Antibody substitutions at an interface with ubiquitin-related modifier 1

The target was the ubiquitin-related modifier 1 homolog of Paramecium: MKIIVDFGGGLDICFENKKELTLEFEEQQIKMTDLITRLKTLCNPKKLDFFYTQQLRPGILVLINDADWELEDKEEAQLQHNDRVSFISTLHGG

The starting antibody Fv, numbered sequentially along each chain: VH: QVQLQQSGPELVRPGVSVKISCKGSGHTSDDYHMHWVRQSHVKSLEWIGVIDPEIDLMNYNQRFKGKATMTVDKSSSTAYLELARLTSEDSAIYYCSRRDYDGDEIYSYWGQGTTLTVSS VL: DIMLTQSPLSLPVSLGDQASISCRSSQGLGGRYGAYLIEWYLQKPGQSPKLLIYKASRRQSGVPDRFSGSGSGTDFILKISRVEAEDLGVYYCFQHSDSSNTFGGGTKLEIK

Modelled complex:
């Protein structure tokens, strides 16, 4: 399956300045936790703390198809083929 | 009960620096951001910047770069705002504002404000 | 900088009235998700500002449900369904969609 990921608020600096990624998974069904785990492996290790420490950094908005992931069961949200997931930092890190 | 206590009023001459403190108490989380905001008669509310003390991430309003320096002393739970090369245009009330993150909830706390008067 | 223009500048009300406060941004906020980057604050006389609404429409814990926020694009609204004396003061909108984060100029809610 394929997931489209985009970054806002400067988080793209953690992912080689790419504002959008298309990620492919062999599984037919994945959760948001699976997506986050993949993103942690793709993140620049020197910048990982801007994205994730013991949890996703406070102040990051997470949207699934432009809706707050709170409405979709957050970490347990089921993702479907061609879903768009957005991660937006509200800190505007420098 | 979470509280932010700021240092007292400052009356200073132009050209000097001042350091405003914001001491927190009653907090139970290390997941927080500290914001600084000033309020003047002319410009109303202006955002100065934010610091995430866990990861030492600072983001300044471009207009305050070189003017303001934010730091946090974690051991004393005290945030600091240093303002350099003061002019009368820097006269304002300066607030610290702490934003705590707890699951889905955001809790916002504000200090009482510190009045800075830069005399001519 | 993104400018936020609030209207009206002053809103005289009687207790129990409905009130609406407008915030207009000079440009779109953050594309598709810009509404999530709007907040509302209340500053009561002699007090510090306090957060009421974040993510355009989500009330901070402890904020009464008579407060509601809405909007999209460049236009955002705070509504108070039944004004109480404790609601009097100056309301500010705030955006944090870019590095220059800005407040609106304020709207004073006051008794007729």
């Amino acid at each position: 399956m394929k997931i489209i990921v985009d970054f806002g608020g400067g988080l793209d600096i953690c992912f080689e300045n790419k504002k959008e990624l298309t990620l492919e998974f062999e599984e037919q069904q994945i959760k948001m936790t699976d997506l986050i785990t993949r993103l942690k492996t793709l993140c620049n290790p020197k910048k990982l703390d801007f994205f994730y420490t013991q949890q996703l950094r406070p102040g990051i908005l997470v949207l699934i198809n432009d809706a707050d992931w709170e409405l979709e069961d957050k970490e347990e949200a089921q993702l479907q083929h061609n879903d768009r997931v957005s991660f937006i930092s509200t800190l505007h890190g420098g | 009960q979470v509280q932010l206590q700021q240092s007292g009023p400052e009356l200073v001459r132009p050209g000097v620096s001042v350091k405003i403190s914001c001491k927190g108490s009653g907090h139970t989380s290390d997941d927080y951001h500290m914001h600084w905001v000033r309020q003047s008669h002319v410009k109303s509310l202006e955002w100065i910047g934010v610091i995430d003390p866990e990861i030492d991430l600072m983001n300044y309003n471009q207009r305050f770069k070189g003017k303001a320096t934010m730091t946090v002393d974690k051991s004393s739970s005290t945030a600091y705002l240093e303002l350099a090369r003061l002019t009368s245009e820097d006269s304002a009330i300066y607030y610290c504002s702490r934003r705590d993150y707890d699951g889905d909830e955001i809790y916002s706390y504000w200090g009482q404000g510190t009045t800075l008067t830069v005399s001519s | 900088d993104i400018m936020l223009t609030q209207s009206p500048l002053s809103l005289p009300v009687s207790l129990g009235d409905q009130a609406s406060i407008s915030c207009r941004s000079s440009q779109g906020l953050g594309g598709r998700y810009g509404a999530y980057l709007i907040e509302w604050y209340l500053q009561k006389p002699g007090q510090s500002p306090k957060l009421l609404i974040y993510k355009a429409s989500r009330r901070q814990s402890g904020v009464p449900d008579r407060f509601s926020g809405s909007g999209s694009g460049t236009d955002f609204i705070l509504k108070i369904s039944r004004v109480e004396a404790e609601d009097l003061g100056v309301y500010y909108c705030f955006q944090h969609s870019d590095s220059s984060n800005t407040f609106g100029g304020g709207t004073k809610l006051e008794i007729k």

All structures and binding outcomes here were computed, not measured.

The first candidate, VL Y33W, was predicted to stick to the target more tightly than the starting design. Tyrosine had rested against target L63 and I88, whereas tryptophan lay across G8, S86 and I88. The broader ring probably covered this uncharged patch better. The candidate became the parent, the design on which further substitutions were made.

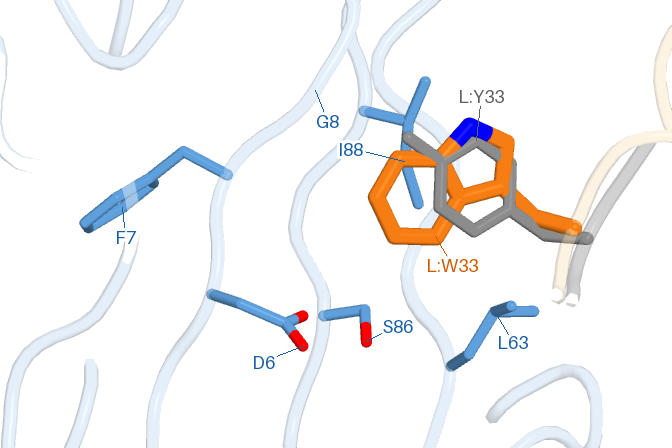
VL Y33W near target G8, L63, S86 and I88, with the old side chain gray, the new one orange and target residues blue. Only one of the repeated predictions is pictured each time, with dashes for its possible hydrogen bonds; the text counts only contacts that most of the models share.

The VH D52K/I55L candidate was expected to bind far less tightly than the parent. D52 had formed a salt bridge with target R57 and touched L91, while I55 met D49, F50 and R57. No reliable complex emerged, and a lysine facing arginine was a plausible cause.

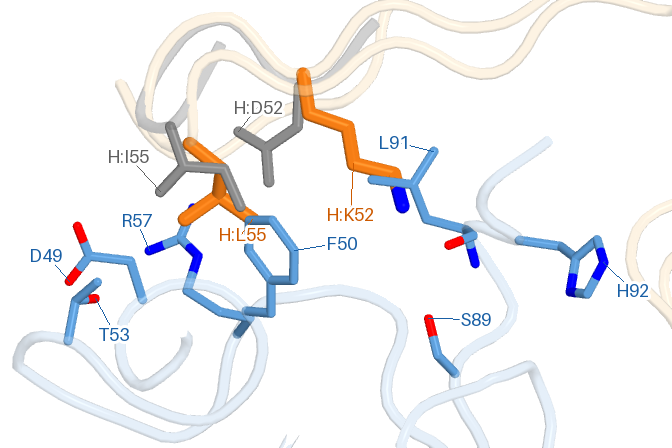
VH D52K/I55L, overlaid on the parent's pose, near target D49, F50, R57 and L91.

VH V50L with VL H96E was computed to be binding-neutral. Leucine kept valine's hydrophobic contact with target L91. Glutamate stayed against target T90 and added a backbone hydrogen bond to H92, without evident benefit. The parent was retained.

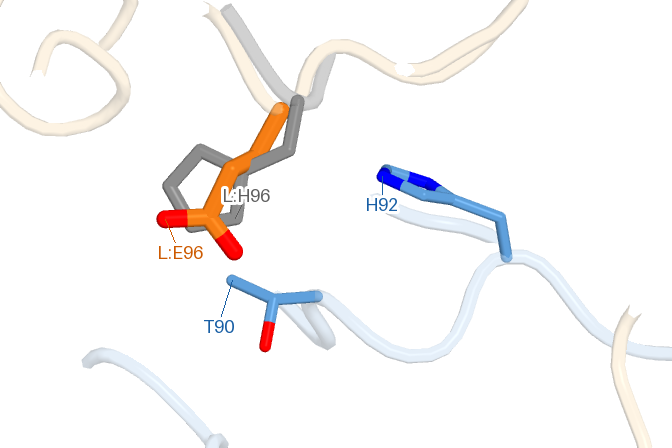
VL H96E beside target T90 and H92.

VH D104S with VL S97G/N101D made the binder stick more tightly in the prediction. D104 had paired with target K74 but also sat near the like-charged E70; serine gave up the salt bridge and removed the repulsion. VL G97 and D101, at positions previously without steady contact, hydrogen-bonded to target H92, the glycine through backbone. VL Y36 also gained a bond to the target's D66 backbone. Charge relief and the hold on H92 may both have helped, and all three substitutions were carried forward.

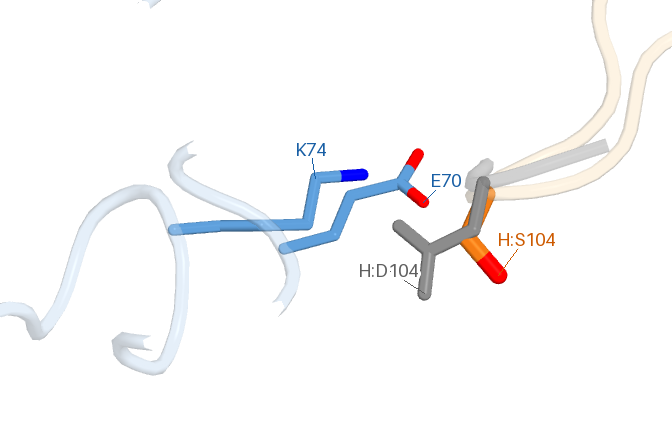
VH D104S beside target E70 and K74.

The VH D52N/I55V candidate was predicted to bind much more weakly than the parent, and could not be placed on the target with any certainty. Asparagine lacked the charge that paired with target R57, and valine offered less surface to D49 and F50. Either could have mattered.

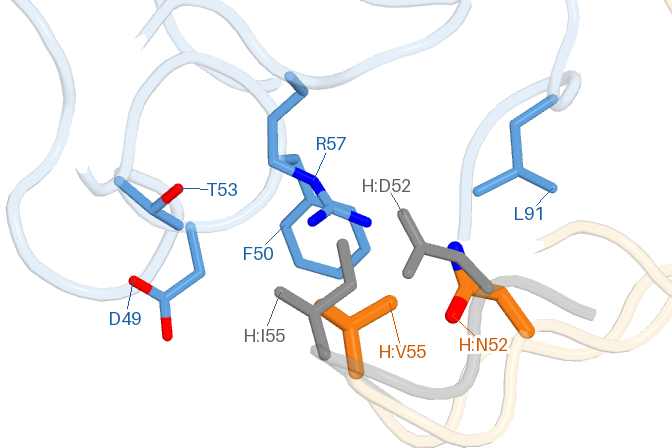
VH D52N/I55V near target D49, F50, R57 and L91.

VH D52S/L57I with VL D98N hindered modelled binding. Serine replaced the salt bridge to target R57 with a hydrogen bond, both VH positions lost touch with target L91, and VH D31 lost its bond to target Q55. A new backbone hydrogen bond between VL N98 and target H92 apparently did not compensate.

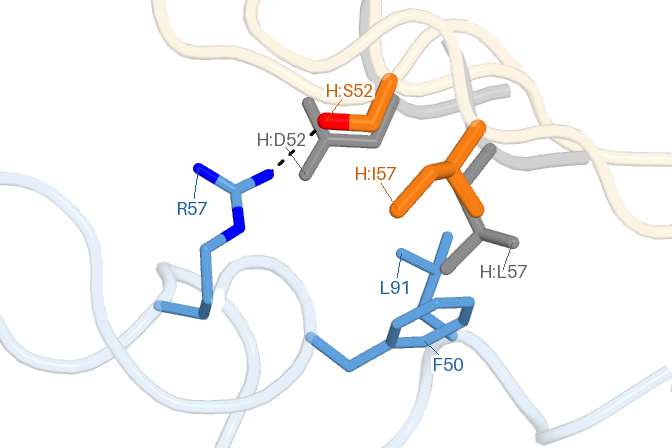
VH D52S/L57I near target F50, R57 and L91.

Combining VH V50F with VL S100L was predicted to loosen the binder's hold greatly. Phenylalanine still met target L91, but VH D52 no longer did, and VL L100 lacked even serine's faint contact with target H92. The ring may have been too bulky where valine and leucine had fitted, though S100L could also have been responsible.

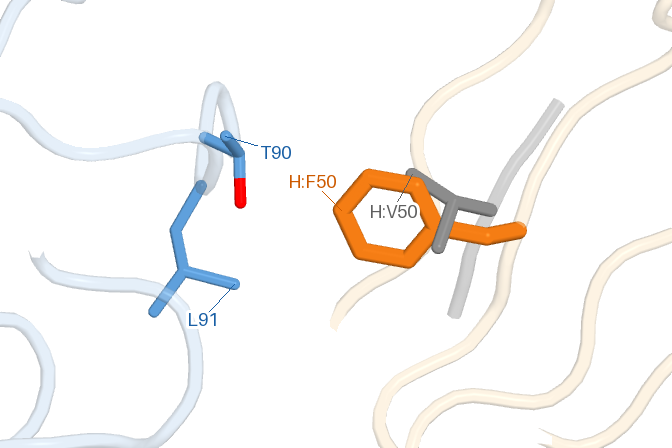
VH V50F beside target T90 and L91.

The VH N59Q/G103K candidate was expected to bind about as tightly as the parent. Glutamine moved the hydrogen bonding from the target's L91 backbone to H92, and lysine only grazed target E70 and K74. With one polar contact traded for another, neither substitution was kept.

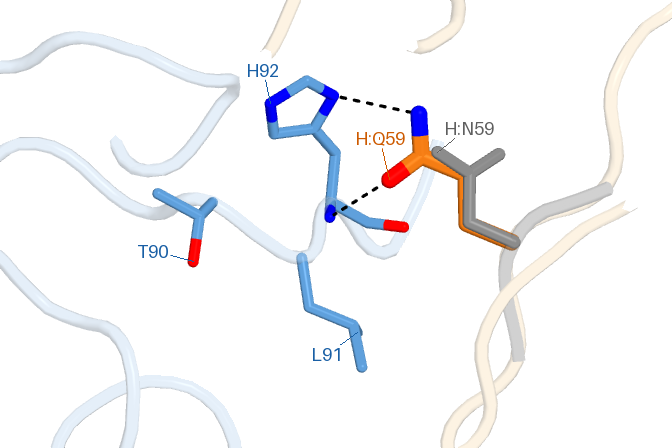
VH N59Q near target T90, L91 and H92.

VL G97A/S100Y severely hindered predicted binding, leaving no dependable model of the complex. G97 had made a backbone hydrogen bond with target H92, which S100 brushed. Added bulk may have crowded the histidine or reshaped the loop, although the starting serine at VL 97 had been accommodated.

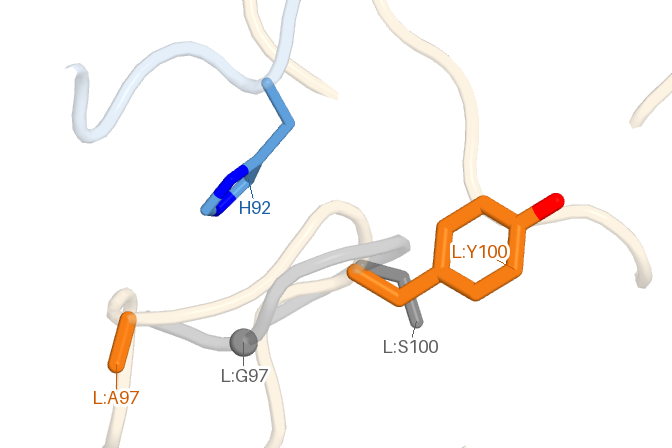
VL G97A/S100Y, overlaid on the parent's pose, near target H92.

VH V50Y/Y101P with VL G97L was likewise computed to make the binder stick far less tightly. No trustworthy arrangement was found. The substitutions put a ring beside target L91, removed the ring lying against P58 and G59, and enlarged the residue next to H92, so several explanations were possible.

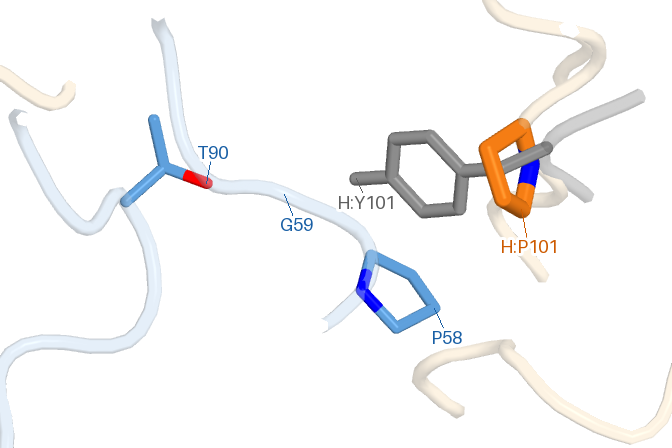
VH Y101P, overlaid on the parent's pose, near target P58, G59 and T90.

The VH S104V and VL D98G candidate roughly matched the parent in predicted affinity and was not adopted. Valine only skimmed target E70, which serine had touched, and K74. Glycine, like the aspartate before it, made slight contact around target H92. Small gains, including a backbone hydrogen bond from VH G103 to target K74, came with the loss of VH D52's contact with target L91.

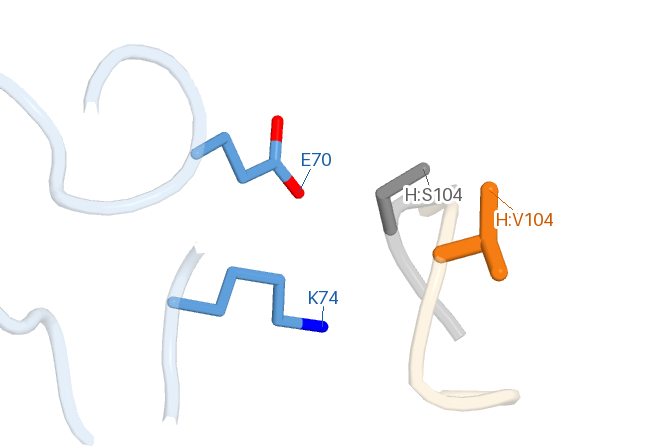
VH S104V beside target E70 and K74.

VH D31E/D52N with VL S100Y was expected to hinder binding greatly, and gave no credible complex. D31 had hydrogen-bonded to target Q55 and touched P58. The effect of lengthening it was unreadable, since the candidate also removed the charge facing target R57 and added bulk near H92.

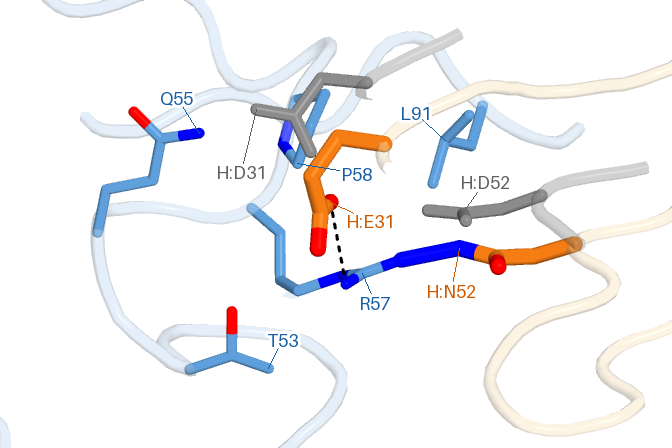
VH D31E/D52N near target Q55, R57, P58 and L91.

VH L57A with VL D98E was predicted to make the binder stick more tightly. Alanine kept contact with target F50 but gave up L91. Glutamate, longer than the aspartate that had grazed target G9 and H92, hydrogen-bonded to the backbone of G10, while VL W33 gained contact with target F7 and S86. Better seating against this glycine-rich loop may have explained the gain. Both substitutions entered the parent.

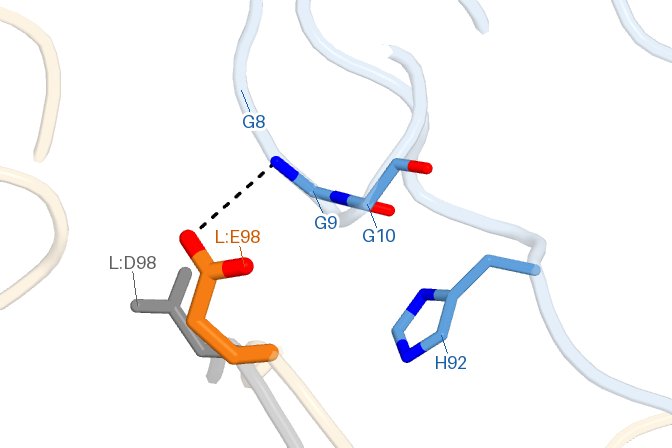
VL D98E near target G8, G9, G10 and H92.

The candidate carrying VH Y101T and VL R32K/S99L was computed to bind far less tightly than the parent. Lysine preserved arginine's salt bridges with target D6 and D66, and VL position 99 stayed marginal to target H92. Threonine, however, scarcely reached target P58 and left G59, making the missing ring a likely contributor. VL W33 also exchanged target F7 for L63.

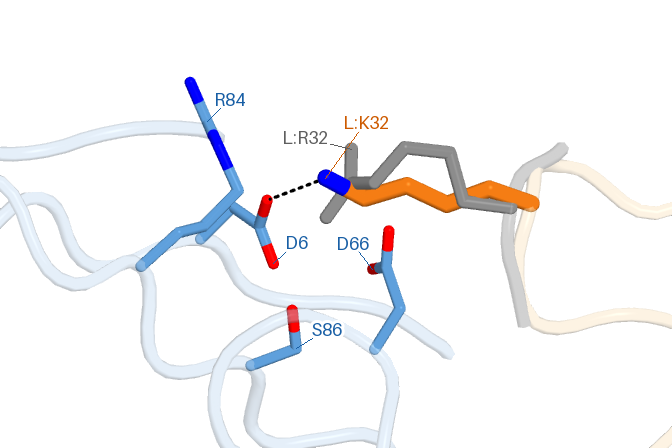
VL R32K near target D6, D66, R84 and S86.

VH Y101F with VL L29G helped predicted binding and gave the next parent. Phenylalanine lay against target P58 and G59 as tyrosine had, suggesting that the hydroxyl was dispensable. VL position 29 had no steady target contact before or after, yet VL L37 now met target I88, and VL G97 and D101 regained hydrogen bonds to target H92. Glycine may have let its loop settle differently, but the contacts did not establish a cause.

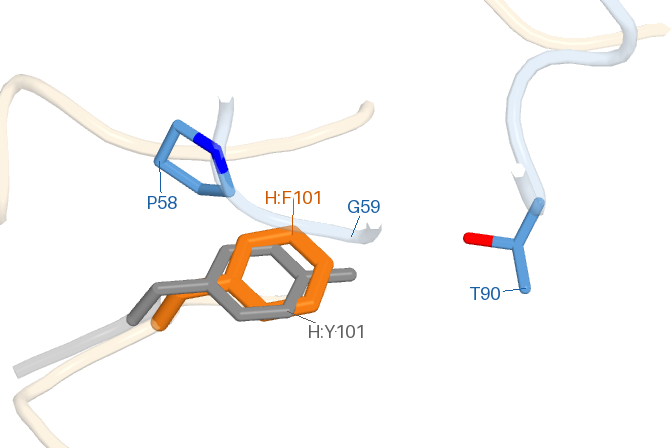
VH Y101F near target P58, G59 and T90.

VH D52G with VL R32F made the modelled binder stick far less tightly. Glycine lost the salt bridge to target R57. Phenylalanine still touched target D66 but lost arginine's salt bridges to D6 and D66 and its hydrogen bond to S86. Hydrogen bonds from VH D31 and VL Y36 also disappeared, consistent with a loss of charge pairing that unsettled both chains.

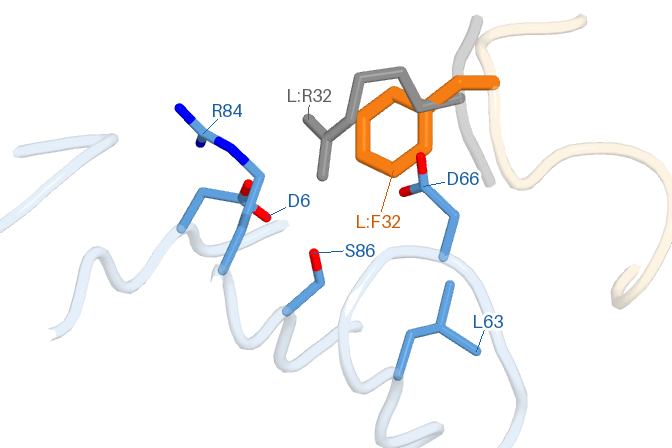
VL R32F near target D6, D66, R84 and S86.

Taken alone, VH E54D was expected to bind about as tightly as the parent and was not kept. Aspartate added a salt bridge to target R57, which glutamate had merely touched. With VH D52 already paired to that arginine, another acid perhaps had little to add.

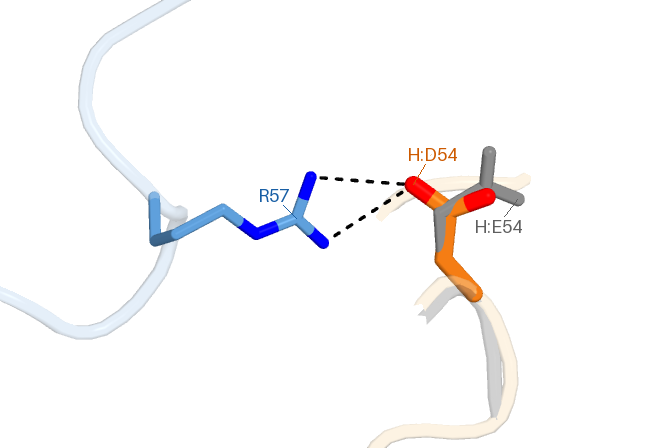
VH E54D beside target R57.

The best design carried VH L57A/Y101F/D104S and VL L29G/Y33W/S97G/D98E/N101D. It was predicted to bind far better than the starting design, with a confidently modelled interface.

Its sequence: VH: QVQLQQSGPELVRPGVSVKISCKGSGHTSDDYHMHWVRQSHVKSLEWIGVIDPEIDAMNYNQRFKGKATMTVDKSSSTAYLELARLTSEDSAIYYCSRRDFDGSEIYSYWGQGTTLTVSS VL: DIMLTQSPLSLPVSLGDQASISCRSSQGGGGRWGAYLIEWYLQKPGQSPKLLIYKASRRQSGVPDRFSGSGSGTDFILKISRVEAEDLGVYYCFQHGESSDTFGGGTKLEIK

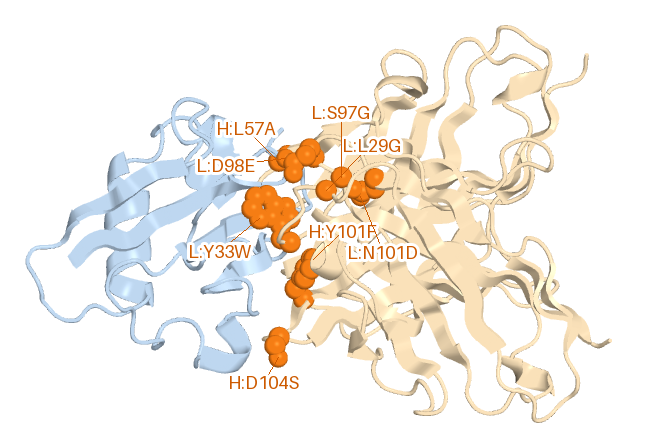
The final complex, with the target pale blue, the binder pale orange and side chains differing from the start as orange spheres.

The predictions favored complementary charges on both chains: aspartate at VH 52 facing target R57, and a basic residue at VL 32 facing D6 and D66. Every candidate that replaced VH D52 fared worse, though each carried other substitutions too. VL K55 paired with target D68 in the final model, while neutral serine appeared to suit VH 104 beside target E70.

They also favored rings against the target's uncharged surfaces: tryptophan at VL 33 over G8 and I88, the only gain isolated to one substitution, and phenylalanine at VH 101 over P58 and G59. VL Y36, never varied, covered target L61 and L63. Near target L91 and F50, modest aliphatic residues sufficed, with valine or leucine at VH 50 and alanine at VH 57. Target H92 and the glycine-rich loop were best met by the hydrogen bonding of VL G97, E98 and D101.

On the evidence of combined substitutions, the predictions argued against removing the charge at VH 52 or the ring at VH 101, placing an aromatic residue at VH 50, and adding hydrophobic bulk at VL 97 or 100.